Mutating a minibinder against a Flavobacteriales START-like domain

The target, a START-like domain-containing protein from Flavobacteriales: MIVMVKFELEYPVKSSVKVLYDSLIDSSKLTEWFCDEITLYDNGKKMEFFWEGSGQLASIVGKKDKQFIRFQWDDDEDDTYFEMRIQIDEITNDVALLITDFAEEDEVEESKMLWDNQIRDLFITLGA

The starting binder, 89 residues long: MTREELKRRFEELYERLSPEDQQVVRAMVKAAEEDAGIDKIDMDDPASVVALYMHFLKVSRGDKGLSETIREMREVLKEAFKIVKAEQQ

Backbone model:
Amino acid sequence: MIVMVKFELEYPVKSSVKVLYDSLIDSSKLTEWFCDEITLYDNGKKMEFFWEGSGQLASIVGKKDKQFIRFQWDDDEDDTYFEMRIQIDEITNDVALLITDFAEEDEVEESKMLWDNQIRDLFITLGA
Amino acid sequence: MTREELKRRFEELYERLSPEDQQVVRAMVKAAEEDAGIDKIDMDDPASVVALYMHFLKVSRGDKGLSETIREMREVLKEAFKIVKAEQQ
């Protein structure tokens, strides 16, 4: 029996909300940091993310402009997902990227390390 | 299982793959070498096990459509990774 554990990560970002959000939803931007290639299906409601020529299909199960996008892997039988959300401090206008994801209990720490590496690449593309 | 037995199992699983899937795995190994700065992945080397497992974890995040054999290879790497992690404590 596989136990999936929810985890959350927070990354301070020196970027405008518009630029950050485009990097989360635009397939041409996602290929700069998240994966190698993307093919779109279902009028953009599904994205197939490729690493090393191996495709992994996900559905967009929720999004709100300049706030978040949530994906669910089409192969997953449960209600797990991964989500990228923008949080803005209303006083300082500080921007943070919040990641929510799920992993097997014995893979959570390694999954966090993967996100750390990918977000580092995102920040390089943003100049942050 | 010992890391030597896991290495042998990984090699056995690789040999069962189609030529196309073997090419995919070779690309994954090469990418892991580049990401980690390792000249050549060798499962006898703890750093190689870590680099390879982390790369397989990245490229197989939700893809249940991978062949059963490649999925088994990921599980073999995960077990080898756990052994390496325990050795470093």
């Amino acid at each position: 029996m596989i136990v999936m554990v929810k985890f959350e990560l927070e990354y301070p970002v020196k970027s405008s909300v518009k630029v950050l959000y485009d990097s989360l939803i635009d397939s041409s931007k996602l290929t700069e940091w998240f994966c190698d290639e993307i093919t779109l299906y279902d009028n953009g409601k599904k994205m197939e993310f490729f690493w090393e020529g191996s495709g992994q299909l996900a559905s967009i199960v929720g999004k709100k402009d300049k706030q978040f996008i949530r994906f669910q892997w089409d192969d997953d039988e449960d209600d797990t997902y991964f989500e990228m959300r923008i949080q803005i401090d209303e006083i300082t206008n500080d921007v943070a990227l919040l990641i929510t994801d799920f992993a097997e209990e014995d893979e959570v720490e390694e999954s966090k390390m993967l996100w750390d590496n990918q977000i580092r690449d995102l920040f390089i593309t943003l100049g942050a | 299982m010992t890391r030597e037995e896991l290495k042998r199992r990984f090699e056995e699983l690789y040999e069962r793959l189609s030529p196309e899937d073997q090419q995919v795995v070779r690309a994954m190994v090469k990418a892991a070498e580049e990401d980690a700065g390792i000249d050549k992945i060798d499962m006898d080397d703890p750093a190689s096990v870590v680099a390879l497992y982390m790369h397989f974890l990245k490229v197989s995040r939700g893809d249940k459509g991978l062949s059963e054999t490649i999925r088994e290879m990921r599980e073999v790497l995960k077990e080898a990774f756990k052994i390496v992690k325990a050795e470093q404590q």

The site is strongly acidic. One side is a target helix carrying Glu109, Glu110, Ser111, Met113 and Leu114, preceded by Glu104, Asp106 and Glu107. The other is formed by strands bearing Trp51, Ser54, Gln56 and Trp73, with Glu52 and Asp75 in nearby loops. The binder's helix 3 spans both sides, the following loop reaches target Asp75, and helix 4 presents basic side chains to the acids around target Glu107.

All structures and outcomes here are computed, and none has been confirmed by experiment. Each candidate is built from and compared with the template, meaning the best design so far.

1. Val24Leu in helix 2 and Asp63Gly in the loop after helix 3 increase predicted affinity. Val24 only grazes target Glu52, whereas the longer leucine rests against target Ser54. Asp63 sits at the margin of target Gln56 and Asp75, so glycine may help by removing a negative charge near an acid. The binder's Lys64 also gains a salt bridge to target Glu77. Either mutation could be responsible, and both enter the template.

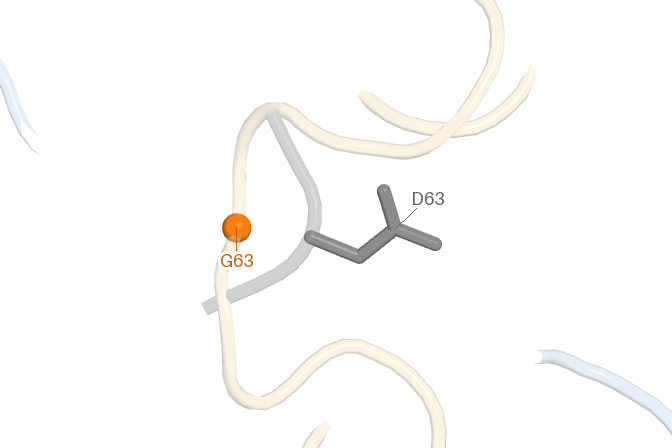
Asp63Gly, with the old binder overlaid on the new pose, the old side chain gray and the new residue orange; target residues, blue in the close-ups, are too distant to be drawn here. The close-ups each come from a single predicted structure, whose polar contacts are dashed; the text goes by what most predictions agree on, which may be fewer bonds.

2. Ala31Gln in helix 2 and Lys58Ala in helix 3 leave the score essentially unchanged. Glutamine has less contact with target Glu52 than alanine does. Ala58 still lies against target Trp51 and Leu114, and its backbone hydrogen-bonds to target Gln56, which suggests that the lysine's charged tip is dispensable. The template stays as it is.

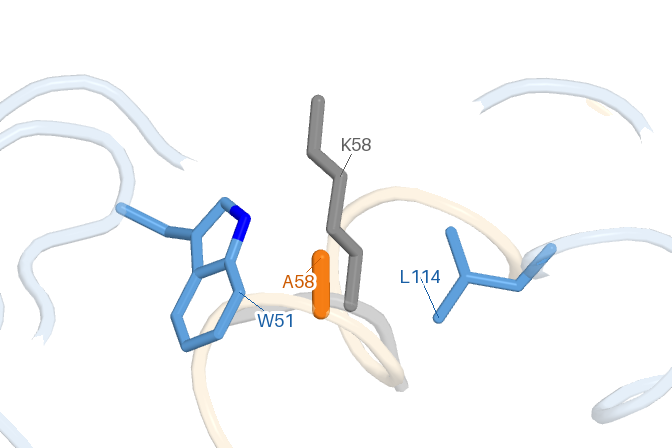
Lys58Ala beside target Trp51 and Leu114.

3. With Ala31Arg and Gly62Asp, the modelled interaction gets weaker. Arg31 adds salt bridges to target Asp36 and Glu52. In the loop, Asp62 keeps the glycine's backbone hydrogen bond to target Gln56 and leans on that residue and Trp73. However, the binder's Lys64 and Gly65 lose their backbone hydrogen bonds to target Asp75. An acidic side chain may unsettle this loop enough to outweigh the new salt bridges. Neither mutation is kept.

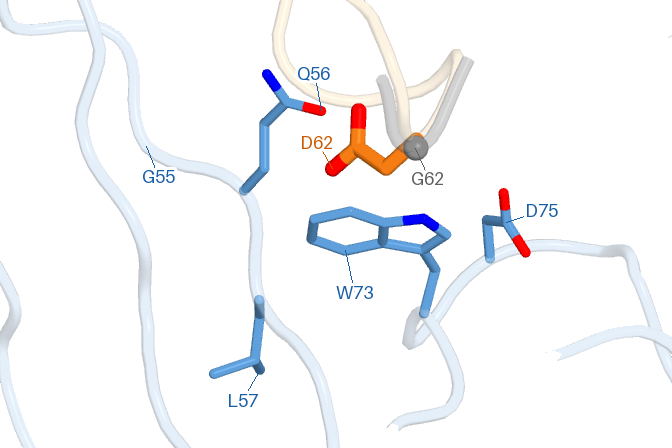
Gly62Asp with target Gln56, Trp73 and Asp75.

4. Arg74Trp, Glu75Gln and Lys82Asp, all in helix 4, score far below the template. Tryptophan reduces the salt bridge with target Glu107 to a glancing contact, and Asp82 gives up the lysine's pairing with target Asp106. Gln75 removes a like-charge approach to target Glu104, but any benefit is swamped. The binder's loop also loses bonds to target Gln56, Asp75 and Glu77. Stripping positive charge from this face is the likely problem, and the set is dropped.

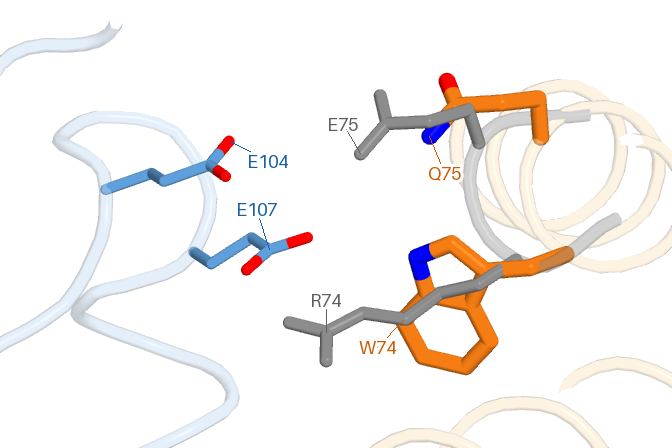
Arg74Trp and Glu75Gln near target Glu104 and Glu107.

5. Predicted affinity decreases with Leu24Met, Arg74Tyr and Lys82Arg. Methionine meets target Ser54 much as leucine does. Tyr74 offers target Glu107 a neutral hydrogen bond in place of a salt bridge, while Arg82 keeps the charge pair with target Asp106 but fits less closely. New salt bridges appear to target Asp76 and Glu109, but the binder's Tyr53, Gly62 and Lys64 lose hydrogen bonds. As in candidate 4, losing Arg74 is a plausible cost. The template is retained.

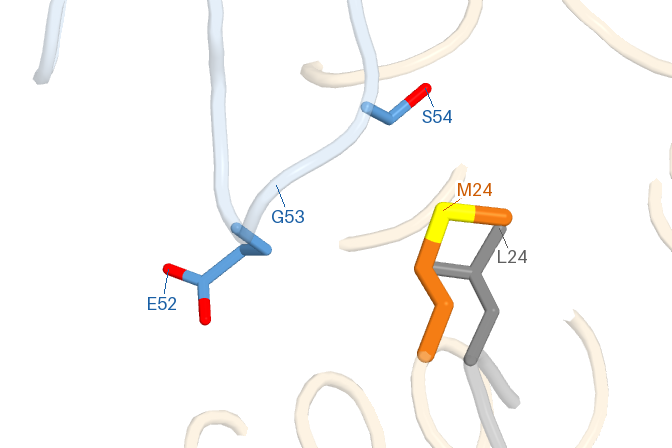
Leu24Met next to target Glu52, Gly53 and Ser54.

6. His55Gln in helix 3 and Gly63Asn in the loop make no appreciable difference to the score. Glutamine mostly relinquishes the histidine's contact with target Glu52. Asn63 gains a backbone hydrogen bond to target Asp75 while the binder's Gly65 loses its own, and the binder's Val59 slips off target Trp51 and Glu52. This looks like an even trade, and neither mutation is adopted.

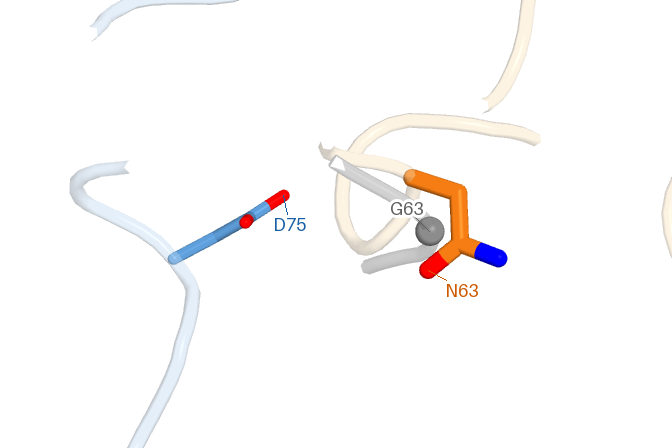
Gly63Asn beside target Asp75.

7. Tyr53Asn and His55Ile, both in helix 3, score about level with the template. Asparagine loses the tyrosine's hydrogen bond to target Glu107 and most of its contact with Glu110, and isoleucine only brushes target Glu52. Meanwhile the binder's Leu57 reaches target Ser111, and its Lys85 switches from target Glu110 to Glu109. Neither original ring appears essential, but the template does not change.

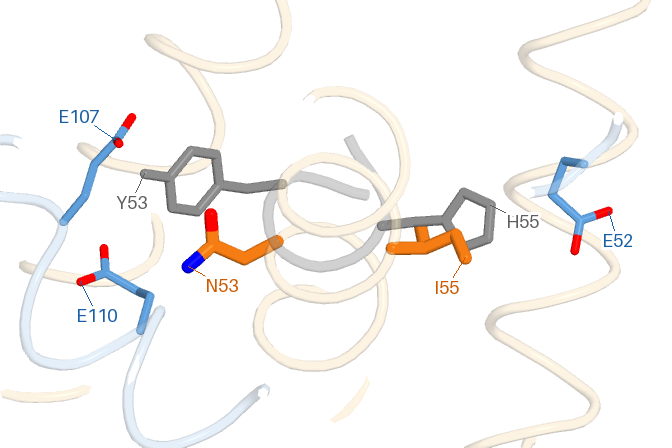
Tyr53Asn and His55Ile with target Glu52, Glu107 and Glu110.

8. Arg61His at the end of helix 3, Gly65Glu in the loop and Lys82Arg in helix 4 are together expected to hurt. Arg61 lies against target Trp51 and Trp73 and hydrogen-bonds to Gln118. The shorter histidine keeps only Trp73 among these, with a backbone bond to target Gln56. Glu65 replaces a backbone hydrogen bond to target Asp75 with a contact between like charges. Arg82 preserves the lysine's contacts, so the other two mutations are the likelier causes. All are discarded.

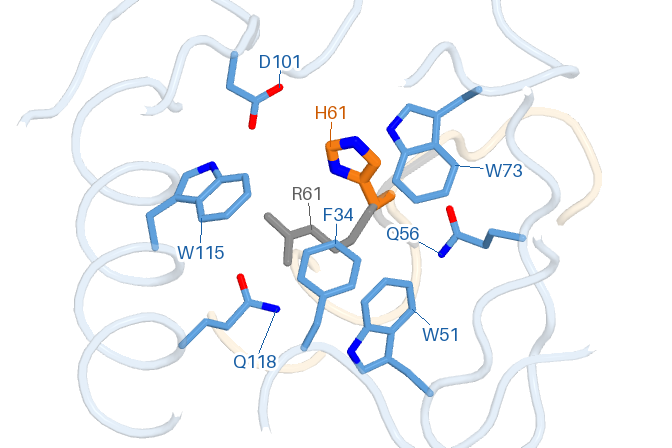
Arg61His among target Trp51, Gln56, Trp73 and Gln118.

9. Leu57Tyr and Ser60Leu in helix 3 make the modelled interaction stronger. Leu57 contacts only target Glu110 in the template, whereas the tyrosine ring extends across Glu107, Glu110, Ser111 and Leu114. Leu60 loses the serine's faint contact with target Gln56 and finds no lasting partner. Broader coverage of the target helix by Tyr57 is the probable gain, even though the binder's Lys64 loses bonds to target Asp75 and Glu77. Both mutations join the template.

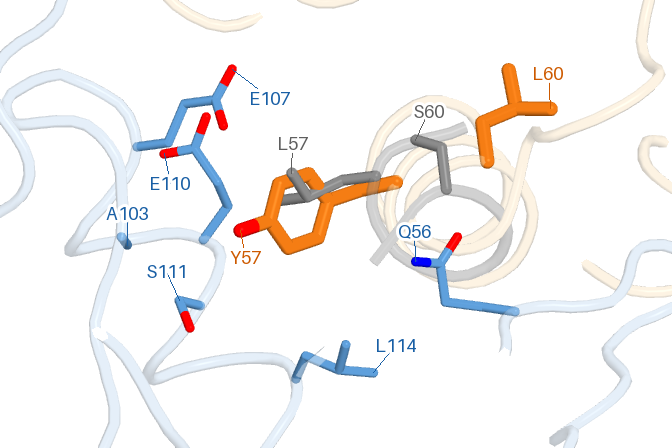
Leu57Tyr and Ser60Leu with target Gln56, Glu107, Glu110, Ser111 and Leu114.

10. Gln23Arg in helix 2, Lys40Glu in a loop and His55Glu in helix 3 score above the template. Positions 23 and 40 have no persistent target contact before or after. Glu55 exchanges a hydrogen bond to target Glu52 for a like-charge approach, which would normally be unfavorable. The contacts do not explain this result, but all three mutations are carried forward.

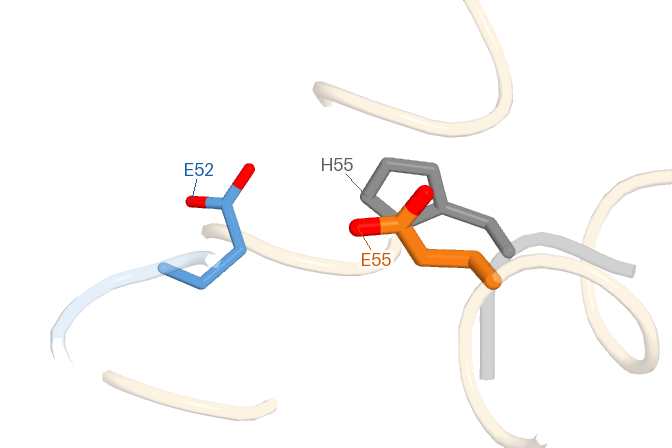
His55Glu next to target Glu52.

11. For Tyr57Leu and Lys64Arg, predicted affinity decreases. Back at position 57, leucine holds only target Glu110 and gives up Glu107, Ser111 and Leu114. In the loop, arginine lies against target Asp75 just as lysine does. The binder's Leu24 and Tyr53 pick up contacts without making good the loss. Read alongside candidate 9, this points to the value of the ring at 57, and the template keeps it.

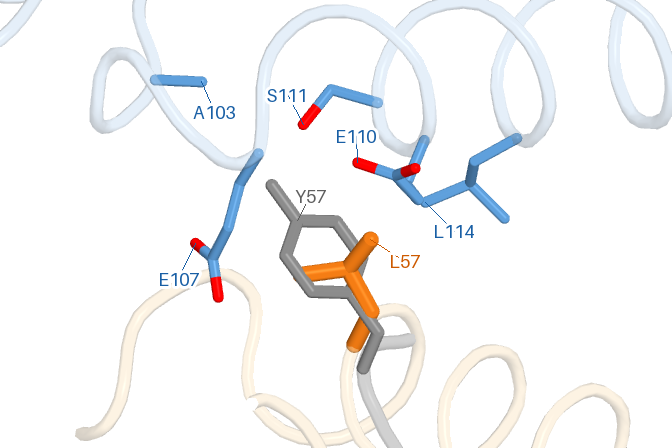
Tyr57Leu facing target Glu107, Glu110, Ser111 and Leu114.

12. Val59Lys in helix 3 and Lys85Leu in helix 4 make the modelled interaction much weaker. Lys59 still touches target Glu52 and hydrogen-bonds to its backbone, but the valine's backbone bond to target Gln56 is replaced by one to Ser54. Leu85 cannot form the salt bridge to target Glu109 and hardly reaches it. Either the shifted backbone contact or the lost charge could account for the drop, despite a new salt bridge from the binder's Lys58 to target Glu52. Neither mutation is kept.

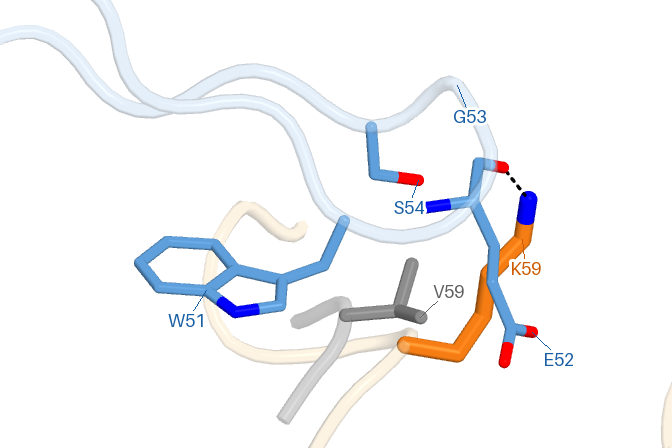
Val59Lys beside target Trp51, Glu52 and Ser54.

13. Tyr53Gly in helix 3 and Lys85Arg in helix 4 are expected to help. Glycine gives up the tyrosine's hydrogen bond to target Glu110 and nearly all contact with it. Arg85 keeps the salt bridge to target Glu109 and also lies along that side chain. Nearby, the binder's Val50 reaches target Met113 and its Tyr57 hydrogen-bonds to target Ser111, though its Met54 and Tyr57 leave target Glu110. Removing the bulky ring may let helix 3 settle differently, but the two effects cannot be separated. The pair goes into the template.

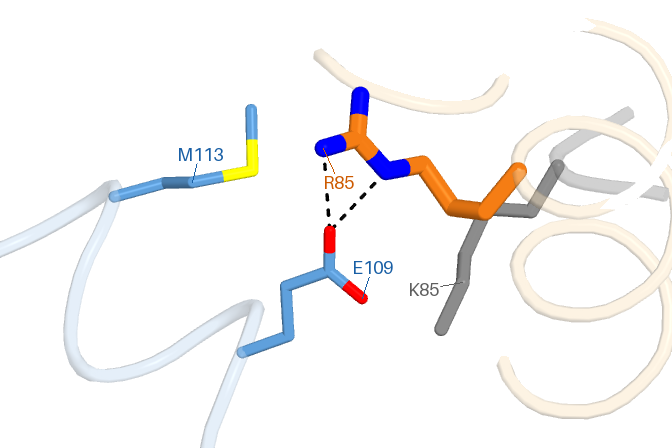
Lys85Arg with target Glu109 and Met113.

14. Lys64Met in the loop and Lys78Trp in helix 4 score far below the template. The complex is no longer placed reliably, so the new contacts are unknown. In the template, Lys64 rests on target Asp75 and bonds to it through the backbone, while Lys78 forms salt bridges with target Glu104, Asp106 and Glu107. A bulky neutral ring seems a poor match for that acid cluster, although Met64 may share the blame. Both are rejected.

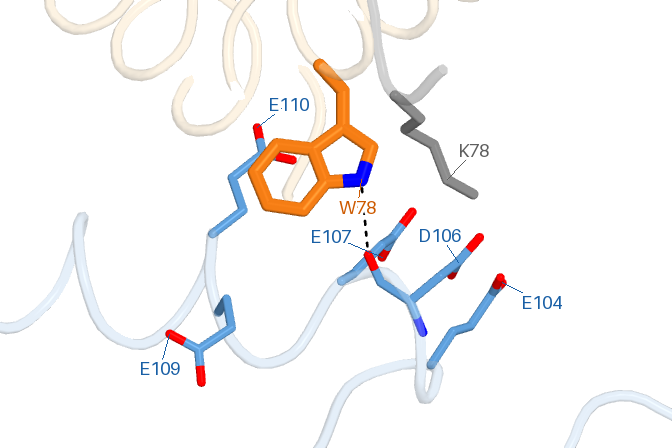
Lys78Trp near target Glu104, Asp106 and Glu107, in an uncertain pose.

15. With Ala31Gln and Tyr57Phe, predicted affinity decreases. Gln31 has more contact with target Glu52 than alanine does. Phenylalanine still covers target Glu107, Ser111 and Leu114, but lacks the hydroxyl that bonds to Ser111. Since Ala31Gln is also part of the neutral candidate 2, the missing hydroxyl is the better suspect, though that comparison uses an earlier template. Ala31 and Tyr57 stay.

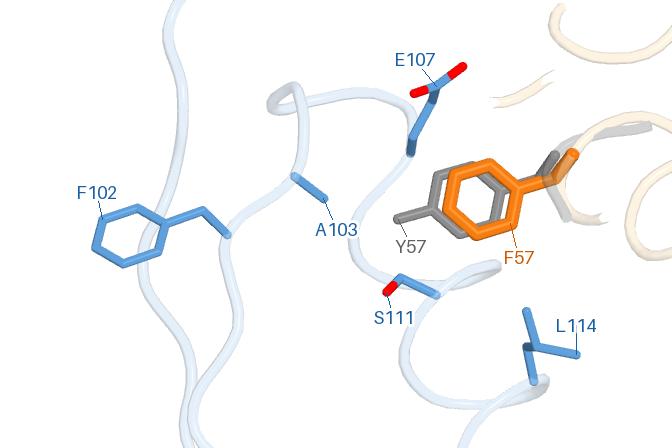
Tyr57Phe against target Glu107, Ser111 and Leu114.

16. Ala31Leu in helix 2 and Phe81Leu in helix 4 bring a large decrease in predicted affinity. Phe81 spreads over target Glu109, Glu110 and Met113, while the smaller leucine reaches only Glu110. Leu31 presses against target Glu52, the binder's Glu55 loses contact there, and its Val59 switches its backbone bond from target Gln56 to Ser54, as position 59 does in candidate 12. Lost aromatic coverage and crowding near target Glu52 are both plausible causes. The template is unchanged.

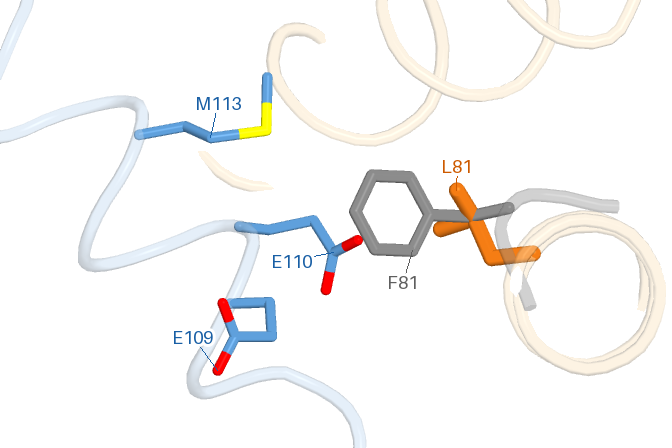
Phe81Leu with target Glu109, Glu110 and Met113.

The best design overall is candidate 13, which scores far above the starting binder and has a confidently predicted interface. It carries Gln23Arg, Val24Leu, Lys40Glu, Tyr53Gly, His55Glu, Leu57Tyr, Ser60Leu, Asp63Gly and Lys85Arg.

Its sequence: MTREELKRRFEELYERLSPEDQRLVRAMVKAAEEDAGIDEIDMDDPASVVALGMEFYKVLRGGKGLSETIREMREVLKEAFKIVRAEQQ

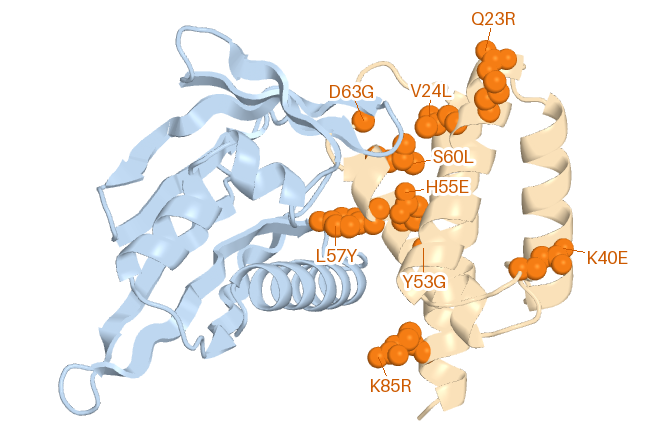
The whole final complex, with the target pale blue, the binder pale orange and the side chains that differ from the start shown as orange spheres.

Because every candidate combines mutations, preferences at single positions remain inferences. The predictions favor a positively charged face on binder helix 4: Arg74 for target Glu107 and Glu110, Lys78 for the Glu104, Asp106 and Glu107 cluster, Lys82 for Asp106, and Arg85 for Glu109. Every candidate that removes one of these charges scores lower.

Against the target helix, the predictions favor aromatic rings at binder positions 57 and 81. Tyrosine suits 57, where it can both cover target Leu114 and hydrogen-bond to Ser111, and phenylalanine suits 81, over target Met113. The binder's Val50 and Met54 add nonpolar contact, while position 53 can be small.

On the strand side, the favored binder keeps Val59, Arg61, Gly62 and Lys64, with Arg61 against target Trp73 and the backbone bonded to target Gln56 and Asp75. Position 55 tolerates varied side chains, and enlarging Ala31 never accompanies a predicted gain. The predictions argue against acids in the binder loop at 62 to 65, neutral or acidic replacements for the basic residues of helix 4, and smaller side chains at 57 and 81.